# Mutating a nanobody against a Flavobacteriales Hsp90 ATPase activator homologue

Target sequence: MKQLEFETEINAAPEKVWETMWSAENYGKWTPGHRYEGNWETASEMRFFDKDNNGMYNRVETHIPNRELKMKHLGWIMAGELDPQNWTDSEVTYFFEPTNSGTLLKIEINALDEFVDFYHGYIPKILANIKELAEN

Starting nanobody (VHH) sequence: QLQLQESGPGLVKPSETLSLTCTVSGGSLDSTPFYWSWIRQPPGKGLEWIGHIFGGGVTKYNPSLKNRVTISVDTSKNQFSLKLSSVTAADTAVYYCAREYVSNRKIDSRGQGTLVTVSS

The predicted pose of the binder on its target:
């Protein structure tokens, strides 16, 4: 397990950044072709799909609107079917910290060793997409 | 329906670079539950894993072939490619591209294979 941290400054209020990321209307704009199912309630499951109906499903651990979202990774989705994994500490946390000029968006990932290189390639790209969408 | 098809020269001279392309239809190379892999079978021997791509760009290679292997992806053509440098007769094999489940490394789908012979 490796603890990874990523961040970006965004010239928009936390409420705008949150809406840009998590509204059903906007989610697929920064993750093209992707969608989600679920209601974000603490202890509930969220399912995240790519255009082939593959993806991941997670349990919501913390949901504080416009401030914090924490999810524990539970497993894969393969052609719409859940494939549970025995991951115990794999998780992601999003922080939306207010600043004088907008938001400091932070992403913390407790990552399985085999996915560290994937996150280093992927997360900066989605942060750039989110920043562009939230500021324009 | 997912399909994989290998293409490339069947004859390569010693010391040159072997180059193969896998064309994928019916699936996306950046889909995360899968590895997209190159494997080979030398004559009279078992299958040997060469390497894979994960998540549309993260590569991992067989340590016994390291420094000679490059696997790359072209998402616009939905293709991934193998380059194996400095080949010798020991690299003569049937080469396959495959999709594997990340969770158990089981081959979900495989091309029909292409024979590459290393000969002067």
């Amino acid at each position: 397990m490796k603890q990874l941290e990523f961040e970006t400054e965004i010239n928009a209020a936390p409420e705008k950044v949150w809406e840009t990321m998590w509204s059903a209307e906007n989610y697929g704009k920064w993750t093209p072709g992707h969608r989600y199912e679920g209601n974000w309630e603490t202890a509930s499951e969220m399912r995240f799909f790519d255009k082939d109906n593959n993806g991941m499903y997670n349990r919501v651990e913390t949901h504080i609107p416009n401030r914090e979202l924490k999810m524990k990774h539970l497993g894969w989705i393969m052609a719409g079917e859940l494939d549970p994994q025995n991951w115990t500490d794999s998780e992601v946390t999003y922080f939306f910290e207010p600043t004088n000029s907008g938001t400091l968006l932070k992403i913390e990932i407790n990552a399985l060793d085999e996915f560290v290189d994937f996150y280093h390639g992927y997360i900066p790209k989605i942060l750039a997409n989110i920043k562009e969408l939230a500021e324009n | 329906q997912l399909q994989l098809q290998e293409s490339g020269p069947g004859l390569v001279k010693p010391s040159e670079t072997l180059s193969l392309t896998c064309t994928v239809s019916g699936g996306s190379l950046d889909s995360t539950p899968f590895y997209w892999s190159w494997i080979r079978q030398p004559p009279g021997k078992g299958l040997e894993w060469i390497g894979h791509i994960f998540g549309g760009g993260v590569t991992k290679y067989n340590p016994s072939l390291k420094n000679r292997v490059t696997i790359s992806v072209d998402t616009s053509k939905n293709q991934f490619s193998l380059k194996l440098s400095s080949v010798t007769a020991a690299d003569t094999a049937v080469y396959y591209c495959a999709r594997e489940y990340v969770s158990n490394r089981k081959i979900d789908s495989r091309g029909q294979g292409t024979l590459v012979t290393v000969s002067s």

The target is an Activator of Hsp90 ATPase homologue 1/2-like C-terminal domain-containing protein from Flavobacteriales. The site includes a polar loop (Asp50 to Gly55), a strand carrying Trp76 and Met78, and a helical surface carrying Phe115, Asp117 and Phe118. The nanobody's CDR1 lies mainly against the loop and strand, CDR2 meets the helical surface, and CDR3 reaches the strand and Phe115.

All structures and binding outcomes here are computed, not measured. Numbering runs sequentially along each chain and follows no antibody scheme. Every mutation is in the binder, and each design is built from and compared with the reference, the best design so far.

## Design 1: p.Pro33Met

Binder Pro33, in CDR1, rests against target Asn54, Trp76 and Met78. How would you describe the impact of p.Pro33Met on binding?

Prediction: Strongly negative, most likely. No reliable bound arrangement emerges, so the new contacts are unknown. Proline's compact ring may both fit this spot and hold the loop in shape, which flexible methionine would do poorly. The starting nanobody remains the reference.

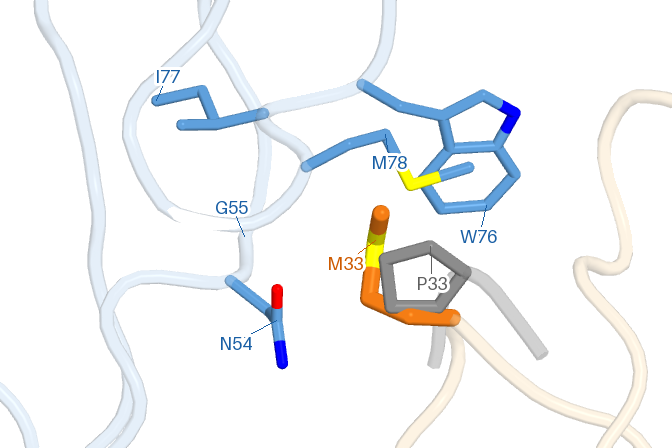
Close-up of p.Pro33Met, with the old side chain in gray, the new one in orange, and target residues including Asn54, Trp76 and Met78 in blue. Here and below, any dashes link polar atoms that lie close in one sampled model; a bond that most other predictions lack is treated as absent in the text.

## Design 2: p.Phe54Tyr

Binder Phe54, in CDR2, sits against target Phe115 and Phe118. A short answer, please: what is the expected effect of p.Phe54Tyr?

Prediction: Expected to enhance binding. Tyrosine keeps both aromatic partners, and binder Pro33 gains contact with target Gly55. The added hydroxyl shows no hydrogen bond to the target, so the benefit may come from a subtle change in seating. Tyr54 is carried forward.

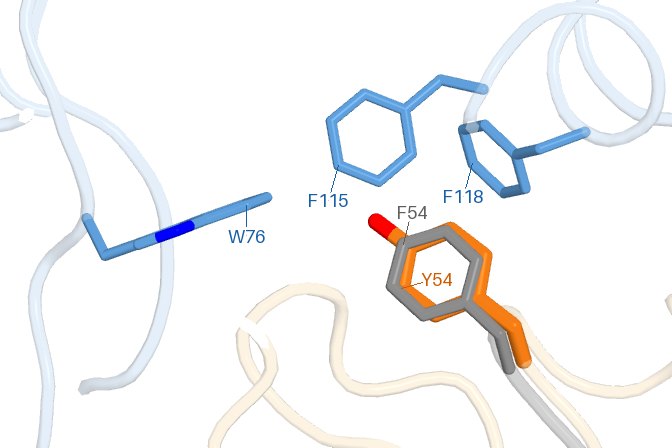
The p.Phe54Tyr mutation beside target Trp76, Phe115 and Phe118.

## Design 3: p.Tyr54Ala

Binder Tyr54 now lies against target Phe115 and Phe118. Statement: p.Tyr54Ala would impair recognition of the target. True?

Prediction: True, modelled recognition is severely impaired. The nanobody cannot be placed on the target with confidence. Alanine's methyl group is probably far too small to cover the two phenylalanines. The reference keeps Tyr54.

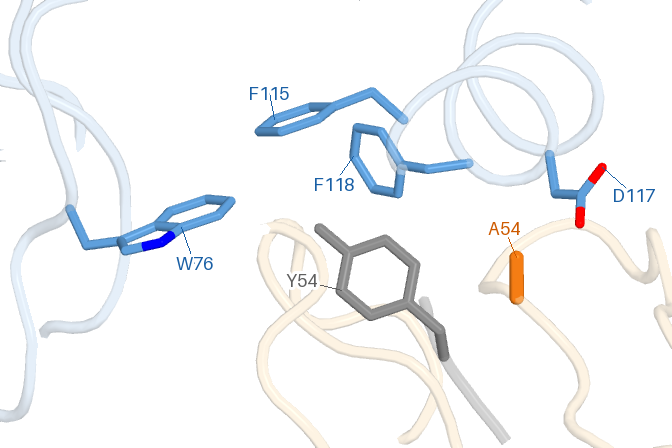
The p.Tyr54Ala mutation with target Trp76, Phe115, Asp117 and Phe118.

## Design 4: p.Thr32Ile/p.Val102Pro

Binder Thr32, in CDR1, grazes target Gly55, Trp76 and Phe118, while Val102, in CDR3, rests on target Trp76 and Phe115. True or false: p.Thr32Ile/p.Val102Pro strengthens binding.

Prediction: False; predicted binding gets much weaker. There is no dependable complex to inspect. Proline restricts the backbone and could distort CDR3, but this design alone cannot separate the two mutations. The pair is discarded.

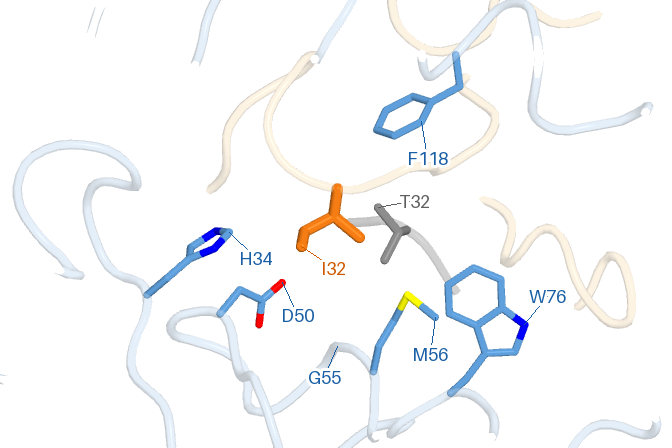
The p.Thr32Ile mutation among target residues including Gly55, Met56, Trp76 and Phe118.

## Design 5: p.Arg99Gly

Binder Arg99, at the base of CDR3, makes only a glancing contact with target Asn54. How would you describe the impact of p.Arg99Gly on binding?

Prediction: Strongly negative, most likely. The binding geometry becomes uncertain, which so slight a contact does not explain. Arginine may support the nanobody's own loops, and glycine may leave them too mobile. Arg99 stays.

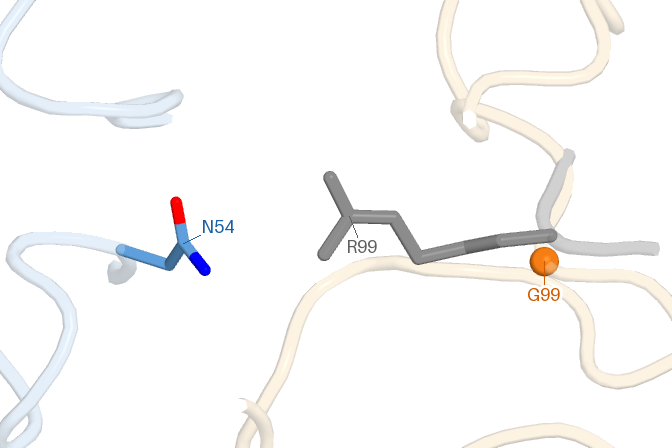
The p.Arg99Gly mutation near target Asn54.

## Design 6: p.Gly55Ile

Binder Gly55, in CDR2, just brushes target Phe118. Briefly, what is the expected effect of p.Gly55Ile on binding?

Prediction: Expected to diminish binding greatly. Isoleucine settles against Phe118, but binder Ser28 loses a hydrogen bond to target Asp52, and binder Pro33 parts from target Gly55. In this reference, the added bulk seems to shift the nanobody at CDR1's expense. The mutation is dropped.

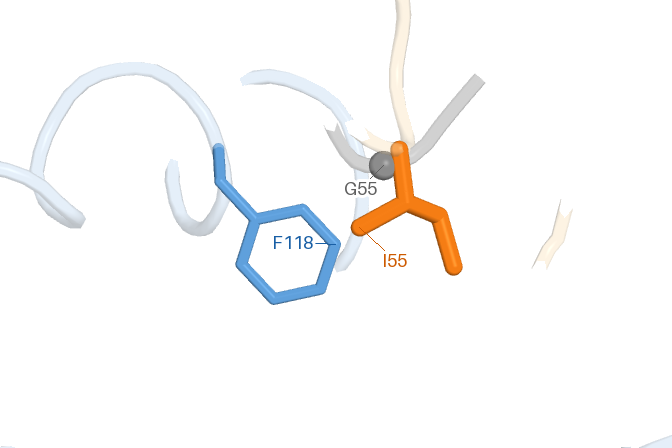
The p.Gly55Ile mutation next to target Phe118.

## Design 7: p.Gly55Phe

Binder Gly55 has no side chain and only skims target Phe118. Statement: p.Gly55Phe would impair recognition of the target. True?

Prediction: True, computed recognition is badly impaired. The ring reaches target Phe118 and Tyr122, yet the same Ser28 and Pro33 contacts disappear, and binder Phe34 leaves target Asn54. Here too, local packing apparently fails to repay the disturbance to CDR1. The reference is unchanged.

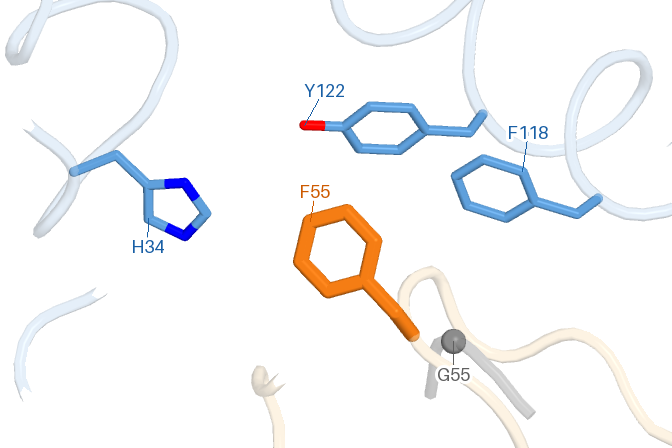
The p.Gly55Phe mutation with target His34, Phe118 and Tyr122.

## Design 8: p.Thr32Ile

Binder Thr32 is in marginal contact with target Gly55, Trp76 and Phe118. True or false: p.Thr32Ile alone strengthens binding.

Prediction: True, predicted binding improves. Isoleucine nestles against target Gly55, Met56 and Trp76, and binder Ser28 gains a hydrogen bond to target Lys51. Branched like threonine but larger and nonpolar, it probably fills this hydrophobic patch better. The result also points to Pro102 as the problem in design 4. Ile32 joins Tyr54 in the reference.

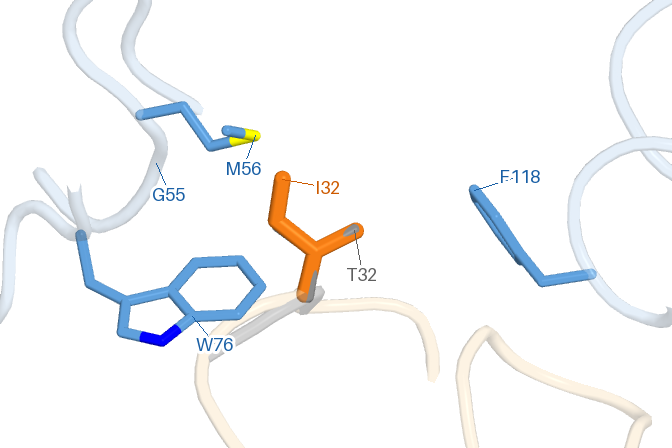
The p.Thr32Ile mutation beside target Gly55, Met56, Trp76 and Phe118.

## Design 9: p.Gly57Ile/p.Val58Ser

In CDR2, binder Gly57 has no consistent target partner, while Val58 lies on target Asp117 and Phe118. How would you describe the impact of p.Gly57Ile/p.Val58Ser on binding?

Prediction: Positive, most likely. Ile57 covers target Phe118, Gly121 and Tyr122, and Ser58 keeps valine's partners. Binder Ser28 loses its bond to target Lys51, and binder Phe34 loses contact with target Met78. Target Gly121 plausibly leaves room on the helix for isoleucine, while serine may suit the charged Asp117, but neither mutation is tested alone. Both are carried forward.

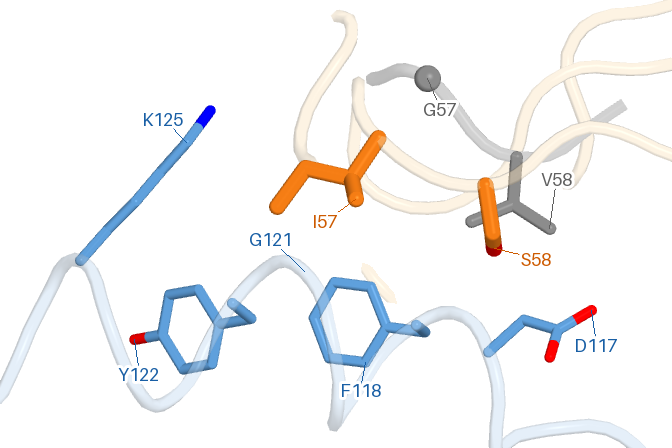
The p.Gly57Ile/p.Val58Ser pair with target Asp117, Phe118, Gly121, Tyr122 and Lys125.

## Design 10: p.Val102Phe

Binder Val102 contacts target Trp76 and Phe115. If you would be so kind: what is the expected effect of p.Val102Phe?

Prediction: Expected to diminish binding. Phenylalanine keeps both partners and adds target Glu114. CDR1 gains contacts with target Lys51, Asn54 and Met78, although its Pro33 leaves target Gly55. These contacts do not readily explain the decline; the larger ring may alter how the nanobody sits. Val102 stays.

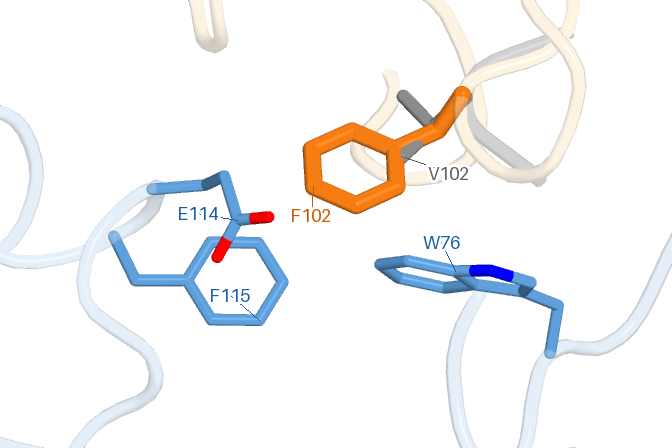
The p.Val102Phe mutation near target Trp76, Glu114 and Phe115.

## Design 11: p.Pro33Ser

Binder Pro33 now fits against target Asn54, Gly55, Trp76 and Met78. Statement: p.Pro33Ser would impair recognition of the target. True?

Prediction: True, predicted recognition falls sharply. Serine hydrogen-bonds to the backbone of target Gly55 and Ile77 and still touches Met78, while binder Ile32 reaches target Phe118. However, position 33 no longer leans on Asn54 or Trp76. As with methionine, proline's shape and rigidity seem hard to replace. The reference keeps Pro33.

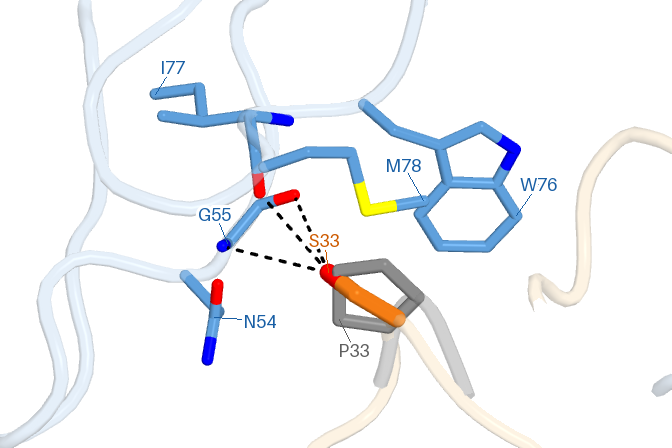
The p.Pro33Ser mutation with target Asn54, Gly55, Trp76, Ile77 and Met78.

## Design 12: p.Tyr54Leu/p.Gly55Ser

Binder Tyr54 rests on target Phe115 and Phe118, and neighbouring binder Gly55 grazes Phe118. True or false: p.Tyr54Leu/p.Gly55Ser strengthens binding.

Prediction: False; modelled binding gets much weaker. Leu54 meets both phenylalanines and Ser55 meets Phe118, but binder Ile32 loses target Gly55 and Met56, and binder Pro33 also loses target Gly55. Removing the flat ring, replacing the glycine, or both may unseat CDR1. Neither mutation is kept.

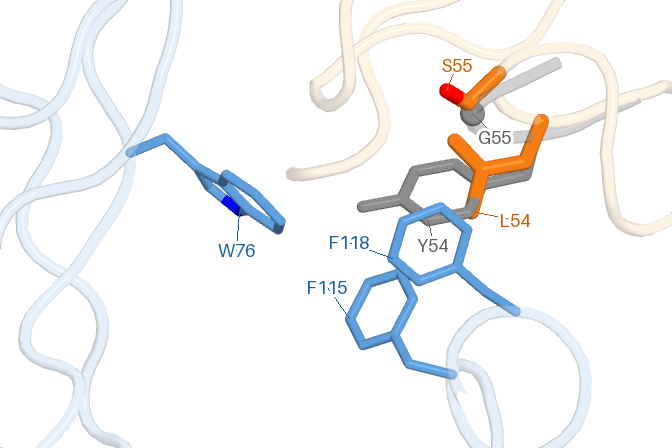
The p.Tyr54Leu/p.Gly55Ser pair beside target Trp76, Phe115 and Phe118.

## Design 13: p.Phe34Tyr

Binder Phe34, in CDR1, leans on target Asn54. How would you describe the impact of p.Phe34Tyr on binding?

Prediction: Negligible, most likely. Tyrosine keeps that contact and adds target Met78, while binder Ser31 gains a hydrogen bond to target Asn54. The shared ring presumably does the same job, with little benefit from the hydroxyl. The reference retains Phe34.

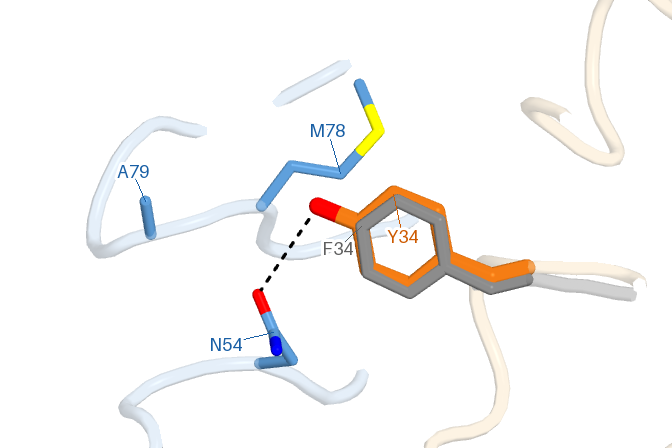
The p.Phe34Tyr mutation near target Asn54, Met78 and Ala79.

## Design 14: p.Gly55Phe

Binder Gly55 still only brushes target Phe118, in a reference that now includes Ile32, Ile57 and Ser58. A short answer, please: what is the expected effect of p.Gly55Phe?

Prediction: Expected to have essentially no effect. The ring meets target His34, Phe118 and Tyr122. Binder Ile32 gains contact with target His34 and Asp50, bonding to the latter through its backbone. Meanwhile, binder Ser31 loses its bond to Asp50, and binder Pro33 leaves target Gly55. The mutations adopted since design 7 may let CDR1 find compensating contacts. With no net gain, glycine stays.

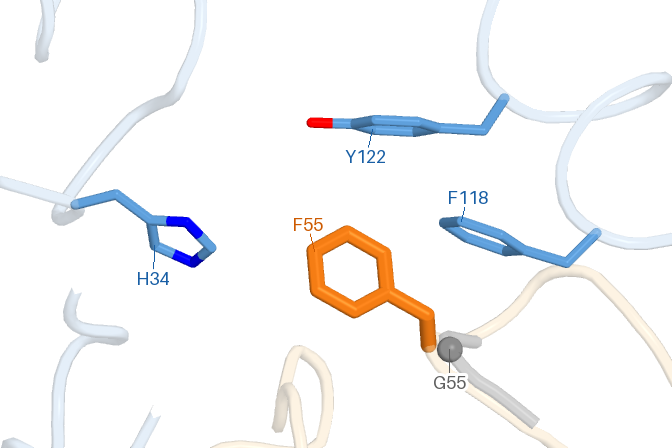
The p.Gly55Phe mutation alongside target His34, Phe118 and Tyr122.

## Design 15: p.Ser28Phe/p.Ile57Asn

Binder Ser28, in CDR1, hydrogen-bonds to target Asp52 through its backbone and side chain. Binder Ile57 covers target Phe118, Gly121 and Tyr122. Statement: p.Ser28Phe/p.Ile57Asn would impair recognition. True?

Prediction: True, modelled recognition is impaired. Phe28 lies against target Lys51 and Asp52 without those hydrogen bonds, and Asn57 keeps Phe118 and Gly121 but misses Tyr122. A greasy ring beside charges and a polar amide on a nonpolar patch are both plausible mismatches, and their effects cannot be separated. The pair is dropped.

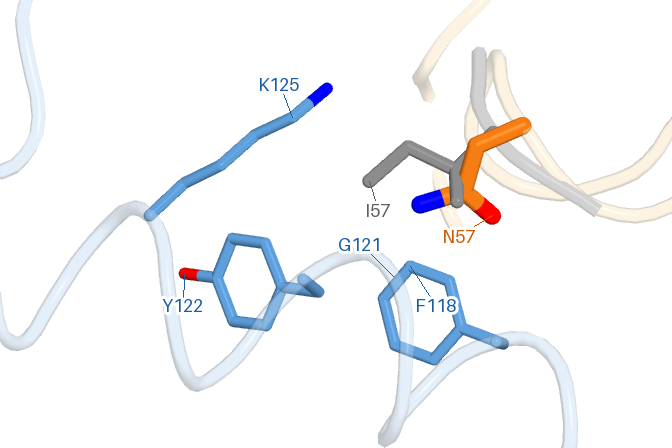
The p.Ile57Asn mutation with target Phe118, Gly121, Tyr122 and Lys125.

## Design 16: p.Gly55Met

Binder Gly55 sits at the edge of target Phe118, hardly in contact. True or false: p.Gly55Met strengthens binding.

Prediction: False; predicted binding is essentially unchanged. Methionine rests on Phe118. Binder Ile32 gains target His34 and a backbone hydrogen bond to target Asp50, and binder Ser28 meets target Lys51. In exchange, binder Ser31 loses its bond to Asp50, and binder Pro33 leaves target Gly55 and Met78. Gains and losses appear to cancel, and the reference stands.

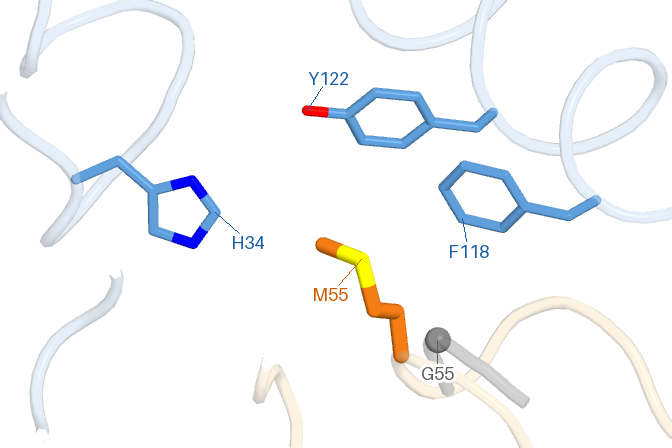
The p.Gly55Met mutation near target His34, Phe118 and Tyr122.

## Design 17: p.Tyr54Gln

The ring of binder Tyr54 spans target Phe115 and Phe118. How would you describe the impact of p.Tyr54Gln on binding?

Prediction: Strongly negative, most likely. Glutamine retains only Phe115. CDR1 gains contacts with target Asn54, Met78 and Phe118, but binder Ile32 loses target Gly55 and binder Ser58 loses target Asp117. A flexible polar chain is probably a poor substitute for a broad aromatic face. Tyr54 stays.

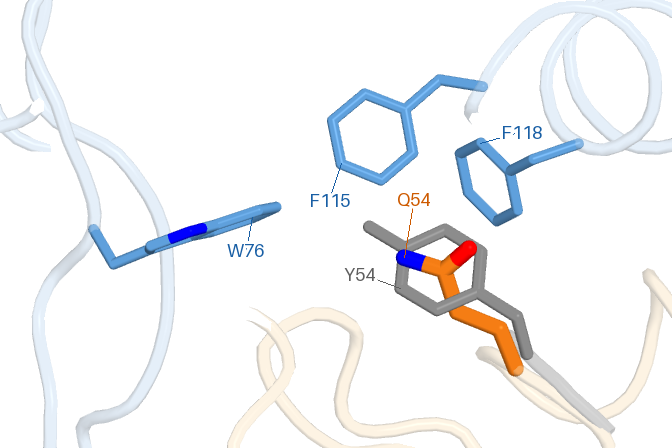
The p.Tyr54Gln mutation beside target Trp76, Phe115 and Phe118.

## Which design is best overall?

Design 9, carrying p.Thr32Ile/p.Phe54Tyr/p.Gly57Ile/p.Val58Ser, is predicted to bind far better than the starting nanobody, and its interface is modelled with confidence.

Its sequence: QLQLQESGPGLVKPSETLSLTCTVSGGSLDSIPFYWSWIRQPPGKGLEWIGHIYGGISTKYNPSLKNRVTISVDTSKNQFSLKLSSVTAADTAVYYCAREYVSNRKIDSRGQGTLVTVSS

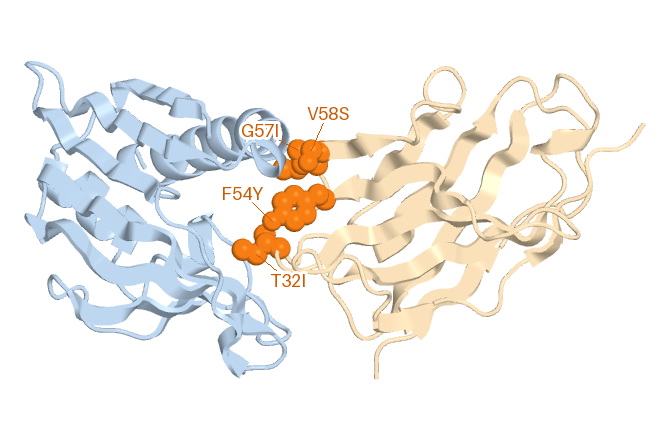
The whole final complex, with the target in pale blue, the binder in pale orange, and side chains that differ from the start as orange spheres.

## What does this target want from a binder?

The predictions favor close nonpolar packing around target Trp76, Phe115 and Phe118. In CDR1, that means isoleucine at 32 and proline at 33, both against Trp76. In CDR2, it means an aromatic ring at 54, with tyrosine the best tried, and the Ile57 and Ser58 pair along the target helix. In CDR3, compact Val102 is preferred, and Arg99 appears important despite scant contact.

Around this core in the best model, binder Ser28, Ser31 and Tyr35 hydrogen-bond to target Asp52, Asp50 and Glu114, respectively, and binder Tyr101 rests on target Met78, though none is tested by a single mutation. Binder position 34 accepts phenylalanine or tyrosine.

The predictions argue against replacing binder Pro33, removing the ring at 54, putting glycine at 99, using phenylalanine or probably proline at 102, and combining Phe28 with Asn57. They also favor leaving glycine at binder position 55, where bulk adds local contacts but is neutral or very costly depending on the rest of the binder.